# Designing a minibinder for an AA1-like domain

A phenylalanine on a target loop stands out at this site, with several binder side chains gathered around it. Nearby lie strands bearing tyrosines and an aspartate, and another loop rich in glycine and proline. The target is an AA1-like domain-containing protein from Leotiomycetes, possibly a single domain of it, and the binder has 75 residues.

Target sequence: MRPNILLALLSSTSIATATTFTAFPTTLTCNLASGTATFTTSELESIASAGVKETPFEKSASNTGSGRCQKINLPYYSSDLGKGAGQLYFVYDSKAKNIEFCTADTPSLTGGYPDTCDF

Starting binder: QKPPAIEFKGKSFEEVKAILEKRLENTLSEKFQKLLKELIEEIEKNPEKYEEIVQEYFAKASLPEQSVLAGLLGQ

Predicted complex (target, then binder):
């Protein structure tokens, strides 16, 4: 039987630093034609963690032209919120392993610009 | 309440075209690249109607495409 020390080293020592999150809200609420959809911080962080494994939507958030991330020179991601709600937007600093919340929106209820979710 | 379709904040045809061309260079979405190429081509064919044409493409764009277009061209 192999010593427990070797088994512990194989099972535990390969973990890189955990992803950190900046500015994720406690609650995100999106108003839809069917009612409201609400998301917790943990749900949003899970969506964003999966999203950074995909291709960014834009090379840099600084090119978005508006919003809280418009001065951030990092790749800009768009991920489906689920629940029919809309899109979550965030930036990822791969060197720091940090994901920063930008905004979220839904299709317009009135035919104009997308509706920003409440956070 | 939300305004009707996209409004331009006094931007000329040349300014709008330059914004769209710069966006085409920045996006990593193949779908958005295709939309932007078609949009630029259509407004070049009919510069006097660029506002109408942009609004048509905005209306059929996906949500993240609409969000970027709204932020770049005005509210």
């Amino acid at each position: 039987m192999r010593p427990n020390i070797l088994l512990a080293l194989l099972s535990s020592t390969s973990i890189a630093t955990a992803t950190t999150f900046t500015a994720f809200p406690t609650t995100l609420t999106c108003n839809l034609a069917s009612g409201t959809a609400t998301f917790t911080t943990s749900e949003l962080e899970s969506i964003a963690s999966a999203g950074v494994k995909e291709t960014p939507f834009e090379k840099s958030a600084s090119n978005t032209g508006s919003g809280r991330c418009q001065k951030i020179n990092l790749p800009y991601y768009s991920s489906d919120l689920g629940k029919g709600a809309g899109q979550l937007y965030f930036v990822y600093d791969s060197k720091a392993k940090n994901i920063e919340f930008c905004t979220a929106d839904t299709p317009s209820l009135t035919g104009g610009y997308p509706d920003t979710c409440d956070f | 309440q939300k305004p009707p379709a996209i409004e331009f904040k006094g931007k000329s045809f040349e300014e709008v075209k330059a914004i769209l061309e710069k966006r085409l260079e920045n996006t990593l979405s193949e779908k958005f690249q295709k939309l932007l190429k078609e949009l630029i081509e259509e407004i070049e064919k009919n510069p006097e109607k660029y506002e109408e044409i942009v609004q048509e493409y905005f209306a059929k764009a996906s949500l993240p495409e609409q969000s970027v277009l709204a932020g770049l061209l005005g509210q």

Every structure and outcome here is computed, and no binding has been measured. Each round changes the binder and compares it with the working design, the best so far.

## 1. Does predicted binding survive p.Phe58Tyr intact?

No, it weakens. In the binder's third helix, both the old and new rings only graze target Gly112, Tyr113 and Pro114, so the added hydroxyl finds no partner. Elsewhere, binder Asn26 loses hydrogen bonds to target Glu58 and Asn63, and binder Gln66 leaves target Pro114, which may explain the decline. Phenylalanine stays.

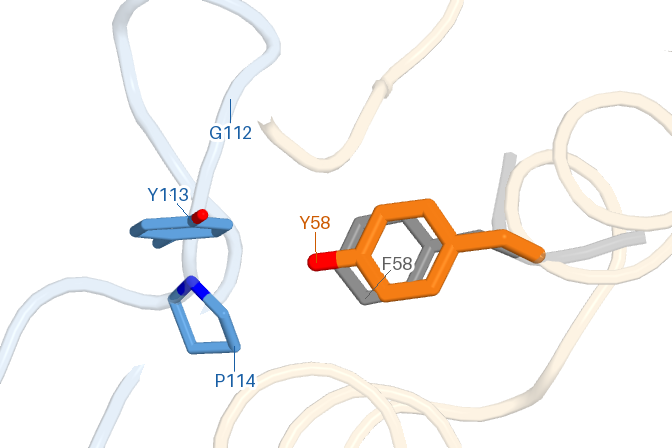
The p.Phe58Tyr change beside target Gly112, Tyr113 and Pro114, with the old side chain gray, the new one orange and target residues blue. Only one of the repeated predictions is pictured each time, with dashes for its possible hydrogen bonds; some don't hold up in repeat predictions, and the text doesn't count them.

## 2. If p.Ala5His, p.Phe32Tyr, p.Phe58Leu and p.Ser67Lys were made, would binding suffer?

Yes, predicted binding would suffer badly, and the variant cannot be placed reliably on the target. Beforehand, binder Ala5 and Phe58 skim the target's Tyr113 loop, Phe32 in the second helix rests on target Phe57, and Ser67 in the fourth hydrogen-bonds to target Tyr89 and Asp105. A long lysine might crowd serine's place, but no change can be singled out. All are dropped.

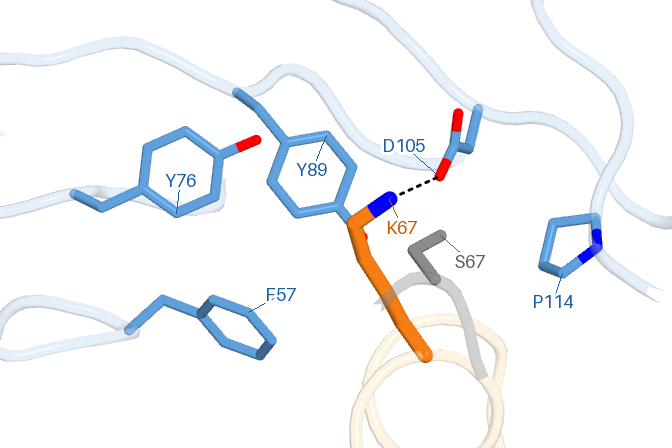
The p.Ser67Lys change with target Tyr76, Tyr89 and Asp105.

## 3. Is the p.Leu72Asn variant worse at binding than the working design?

No, it is predicted to be better. Leucine, in the binder's fourth helix, hardly reaches target Asn63, Thr64 and Gly65, whereas asparagine hydrogen-bonds to the backbone of Asn63 and Thr64. An amide probably suits these polar backbone groups better than a hydrocarbon does. Although binder Arg23 and Asn26 lose polar links to target Glu58, this becomes the working design.

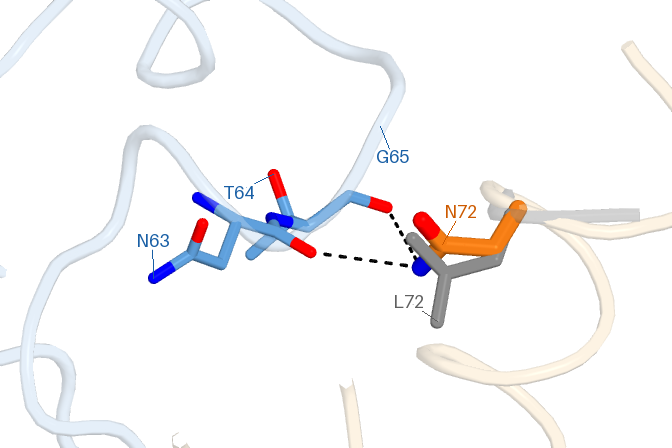
The p.Leu72Asn change beside target Asn63, Thr64 and Gly65.

## 4. Would p.Leu28Lys be expected to raise or lower binding?

Lower it, and sharply. Leu28, in the loop after the binder's first helix, lies against target Pro56, Glu58 and Lys59 while its backbone pairs with that of target Phe57. With lysine, no dependable binding arrangement emerges. Losing compact nonpolar packing is a plausible cause, perhaps worsened by a positive charge near Lys59. Leucine stays.

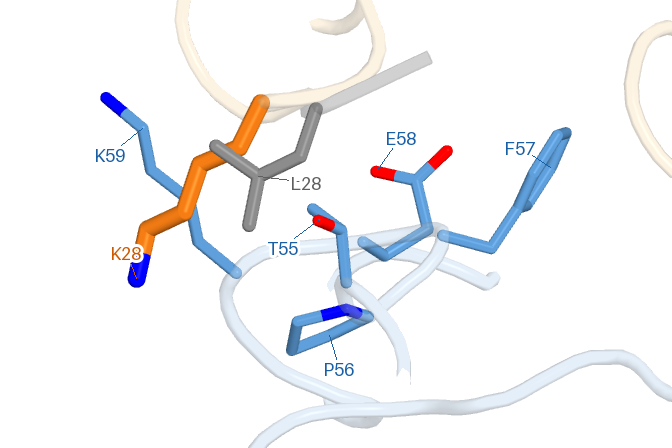
The p.Leu28Lys variant laid onto the earlier design's pose, with target Pro56, Phe57, Glu58 and Lys59.

## 5. Does the p.Ala5Lys variant bind less well than the working design?

No, it is predicted to bind about as well. Alanine, in the binder's opening loop, has no lasting contact here, and lysine merely brushes target Gly112 and Tyr113. The position seems too peripheral for the charge to matter. The change is not kept.

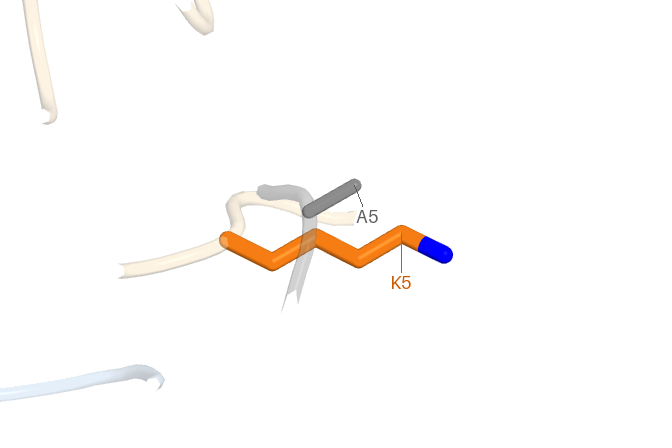
The p.Ala5Lys change, with no target residue near enough to draw.

## 6. True or false: p.Thr27Val, p.Phe58Ala, p.Gln66Val and p.Val68Leu together strengthen binding?

False; predicted binding gets much weaker. At binder loop position 27, valine lacks the hydroxyl that bonded threonine to the backbone of target Phe57. Ala58 gives up the ring's packing on target Tyr113, and binder Ile6 loses that contact too. In the fourth helix, Val66 and Leu68 still meet target Pro114 and Phe57, respectively. The lost contacts are the likelier causes, though none is isolated. The set is discarded.

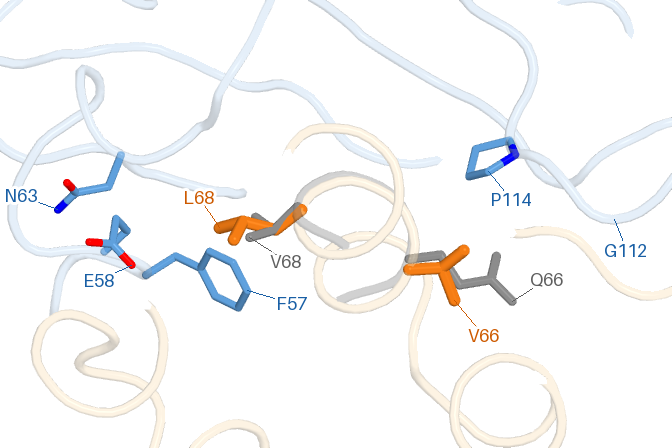
The p.Val68Leu and p.Gln66Val changes with target Phe57, Glu58 and Pro114.

## 7. Does predicted binding survive p.Ala5Lys, p.Glu7Lys, p.Lys22Asn and p.Ser67His intact?

Yes, and it improves. Binder Ser67 hydrogen-bonds to target Tyr89 and Asp105; histidine keeps the Asp105 bond, adds one to target Tyr76, and packs against both tyrosines. A ring with polar nitrogens plausibly suits this aromatic, partly acidic patch.

In the binder's opening loop, Lys5 makes only glancing contact and Lys7 retains glutamate's backbone bond to target Tyr113. Position 22, in the first helix, stays clear of the target, while Arg23 regains its salt bridge to target Glu58. Histidine is the most tempting explanation, but the gain belongs to the group, and all four are carried forward.

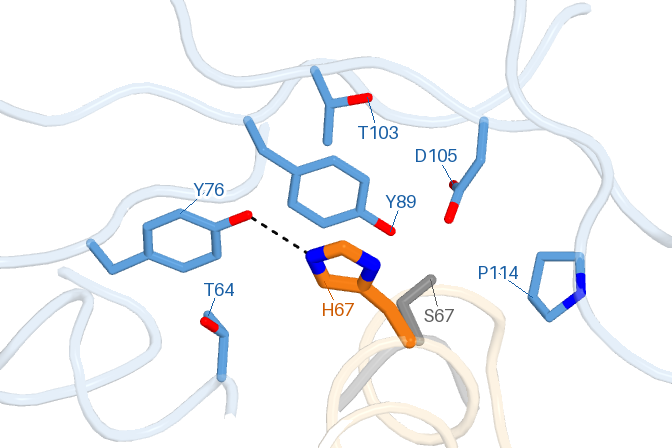
The p.Ser67His change among target Tyr76, Tyr89 and Asp105.

## 8. If p.Glu41Lys were made, would binding suffer?

No, it would be expected to hold steady. Neither side chain at this position in the binder's second helix settles against the target, which probably makes the charge reversal harmless. Binder Arg23 loses its salt bridge and Asn26 gains a backbone bond to target Lys59, with no clear net effect. Glutamate stays.

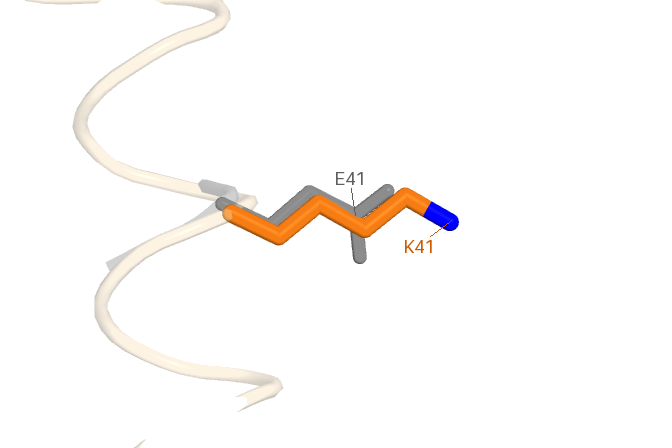
The p.Glu41Lys change, with no target residue close enough to show.

## 9. Is the p.Phe58Tyr variant worse at binding than the present working design?

No, this time it is predicted to be about equivalent. Binder Phe58 now packs on target Tyr113, and tyrosine trades that for a hydrogen bond to the backbone of target Gly112. Binder Gln66 again leaves target Pro114. The new bond, absent in round 1, may offset the lost packing. Phenylalanine is retained.

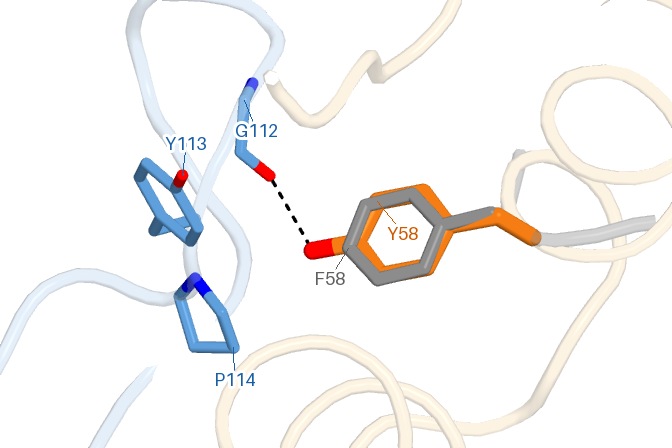
The p.Phe58Tyr change near target Gly112, Tyr113 and Pro114.

## 10. Would p.Val68Leu alone be expected to raise or lower binding?

Neither; it would likely leave binding unchanged. From the binder's fourth helix, both side chains lean on target Phe57 and Glu58, so there appears to be room for either. This also makes leucine a less likely culprit in round 6. Valine stays.

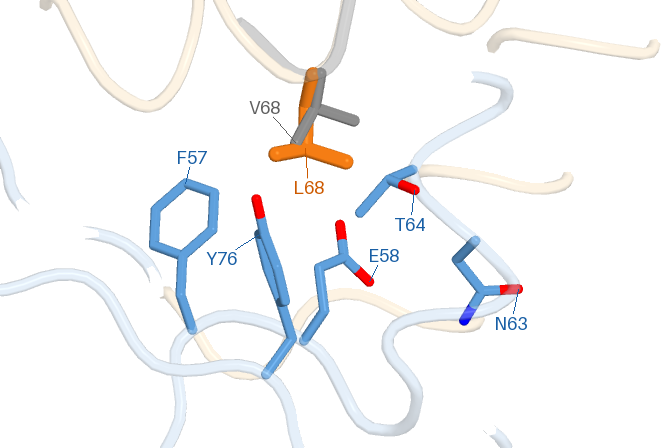
The p.Val68Leu change beside target Phe57 and Glu58.

## 11. Does the p.Pro3Glu variant bind less well than the working design?

No, about as well in the prediction. Near the binder's N-terminus, proline skims target Gly111, and glutamate skims Gly111 and Gly112. Binder Arg23 loses its salt bridge and His67 its bond to target Asp105, so neither link seems indispensable. The change is set aside.

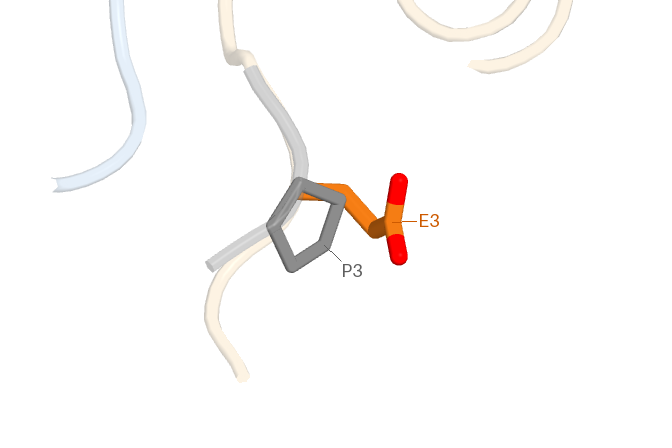
The p.Pro3Glu change, with no target residue within drawing range.

## 12. True or false: p.Leu63Glu strengthens binding?

False; predicted binding falls steeply. Leu63, in the binder's fourth helix, nestles among target Gly86, Gln87, Asp105, Thr106, Pro107 and Pro114. Glutamate keeps most of these neighbors and bonds to the Thr106 backbone, but loses Pro114 and brings a negative charge close to Asp105. Poorer nonpolar packing, compounded by repulsion, probably outweighs the new bond. Leucine stays.

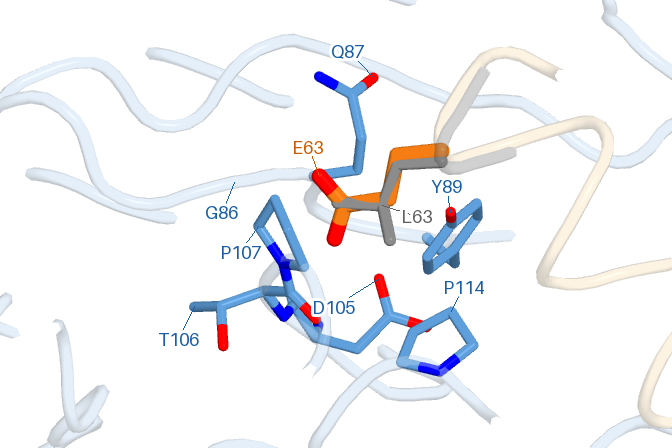
The p.Leu63Glu change among target Gln87, Asp105, Thr106, Pro107 and Pro114.

## 13. Does predicted binding survive p.Asn72Leu intact?

No, it weakens. Restoring leucine to the binder's fourth helix replaces the hydrogen bonds to the backbone of target Asn63 and Thr64 with faint contact. Binder Arg23 and Asn26 also lose bonds to Asn63. This reversal of round 3 supports the inference that the amide matters, and asparagine stays.

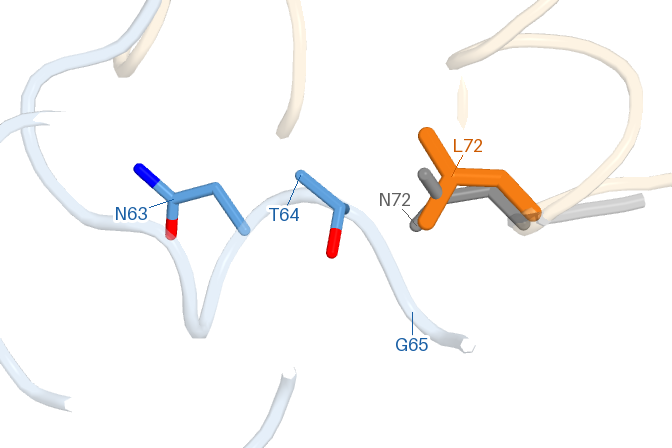
The p.Asn72Leu change next to target Asn63, Thr64 and Gly65.

## 14. If p.Leu28Gln, p.Phe58Thr, p.His67Tyr and p.Gln75Ile were made, would binding suffer?

Yes, severely, according to the prediction. Binder Gln28 keeps leucine's contacts, though it is more polar, and Thr58 loses target Tyr113. Binder Tyr67 packs on target Thr64, Tyr76, Tyr89 and Thr103 and bonds to the backbone of target Ser66, but forfeits histidine's bonds to Tyr76 and Asp105. At the binder's tail, Ile75 exchanges a backbone bond to Tyr113 for packing. Blame cannot be divided among them, and none is kept.

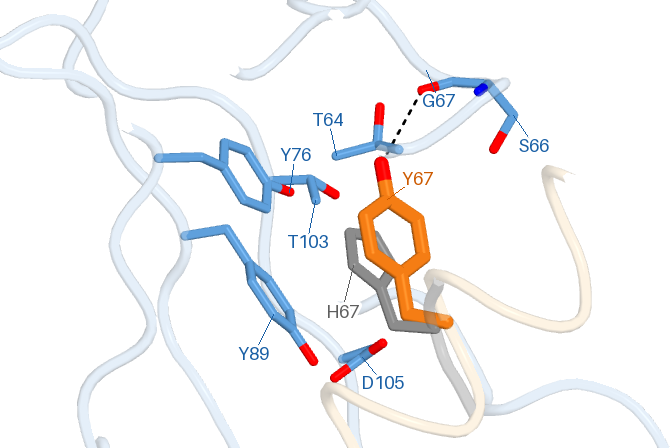
The p.His67Tyr change with target Ser66, Tyr76, Tyr89 and Asp105.

## 15. Is the variant with p.Lys5Glu, p.Lys7Pro, p.Ser29Tyr and p.Leu63Glu worse at binding?

Yes, it is predicted to be far worse. Binder Glu5 drifts from the target, and Pro7, which has no backbone NH, loses the bond to target Tyr113. Binder Ile6 and Gln75 let go of Tyr113 too. Loop residue Tyr29 meets target Phe57 as serine did, while binder Glu63 retains only target Pro107. Given round 12, that glutamate could suffice to explain the fall. The set is dropped.

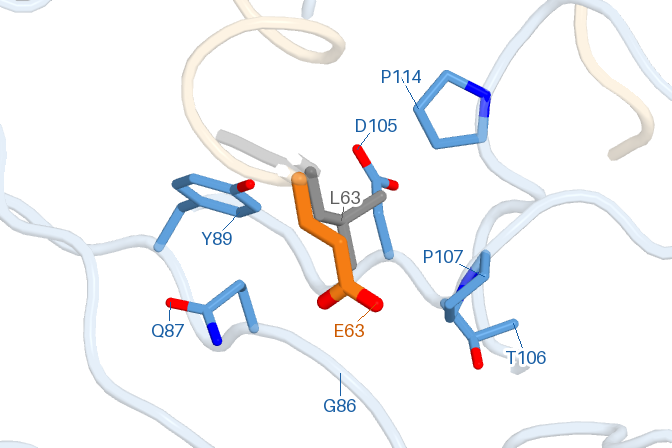
The p.Leu63Glu change with target Asp105, Pro107 and Pro114.

## 16. Would p.Phe58His, p.Leu63Gln, p.Gly71Leu and p.Gln75Trp be expected to raise or lower binding?

Lower it, most likely. Binder Gln63 hydrogen-bonds to target Asp105 and Thr106 but, like glutamate, loses target Pro114. Binder His58 shifts from target Tyr113 to Gly112. In the fourth helix, Leu71 turns glycine's faint contact into packing and a backbone bond with target Ser66, and Trp75 keeps the backbone bond to Tyr113. The new bonds apparently do not repay the lost packing, though no change is isolated. None is adopted.

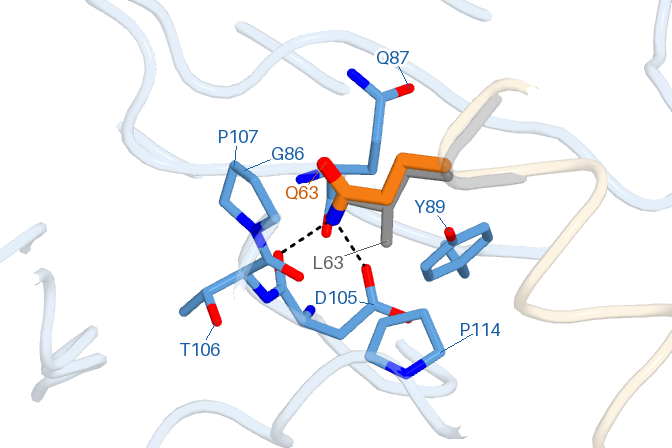
The p.Leu63Gln change among target Asp105, Thr106, Pro107 and Pro114.

## 17. Does the variant with p.Gln1Arg, p.Pro3Val, p.Pro4Val and p.Leu63Tyr bind less well?

Yes, much less well in the prediction. In the binder's opening loop, Arg1 loses glutamine's contact with target Leu109, Val3 grazes target Gly111 as proline did, and Val4 settles more firmly on target Gly112. Binder Tyr63 keeps only target Pro107 of leucine's neighbors. Its ring may be too bulky there, although the other changes could contribute. The working design stands.

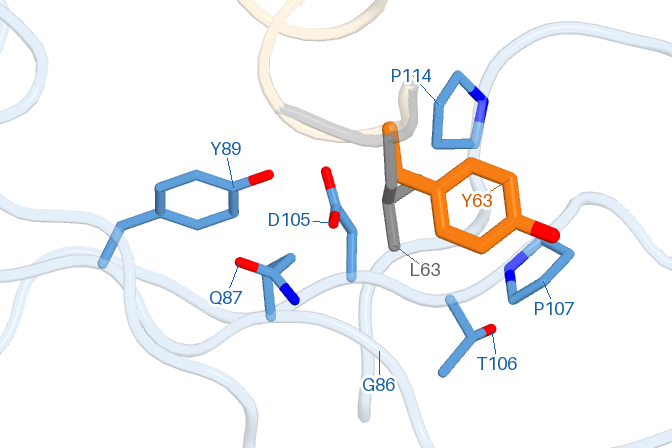
The p.Leu63Tyr change with target Gln87, Asp105, Pro107 and Pro114.

## What does this target want from a binder?

The best design dates from round 7 and combines p.Leu72Asn with p.Ala5Lys, p.Glu7Lys, p.Lys22Asn and p.Ser67His. It is predicted to bind far better than the starting design, with a confidently modelled interface.

Final binder: QKPPKIKFKGKSFEEVKAILENRLENTLSEKFQKLLKELIEEIEKNPEKYEEIVQEYFAKASLPEQHVLAGNLGQ

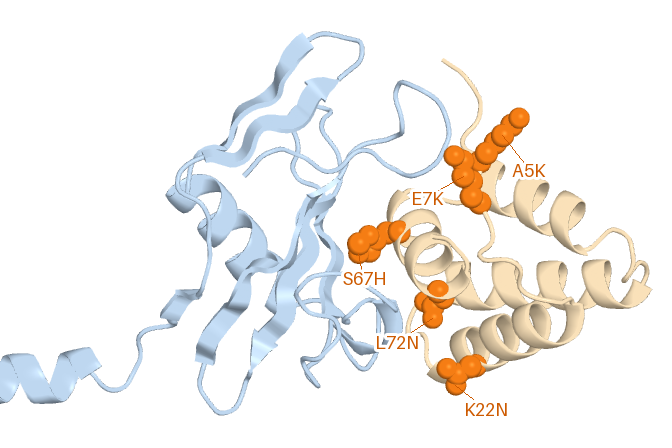
The whole final complex, with the target pale blue, the binder pale orange and side chains that differ from the start as orange spheres.

The predictions favor leucine at binder positions 28 and 63, against the target's Pro56 loop and between its Asp105 and prolines, respectively. They favor asparagine at 72 to bond with the backbone of target Asn63 and Thr64. Histidine at 67 appears to suit the target's tyrosines and aspartate, though it is never tested alone.

Around target Phe57, the favored design keeps binder Thr27 for hydrogen bonding and Phe32, Pro64 and a valine at 68 for packing, with leucine also tolerated at 68. Against target Tyr113, it keeps binder Ile6, a backbone bond from position 7 and an aromatic ring at 58. Binder positions 3, 5 and 41 look more forgiving.

The predictions argue most strongly against lysine at binder position 28 and glutamate at 63. Evidence from grouped changes also discourages glutamine or tyrosine at 63, small side chains at 58 and proline at 7.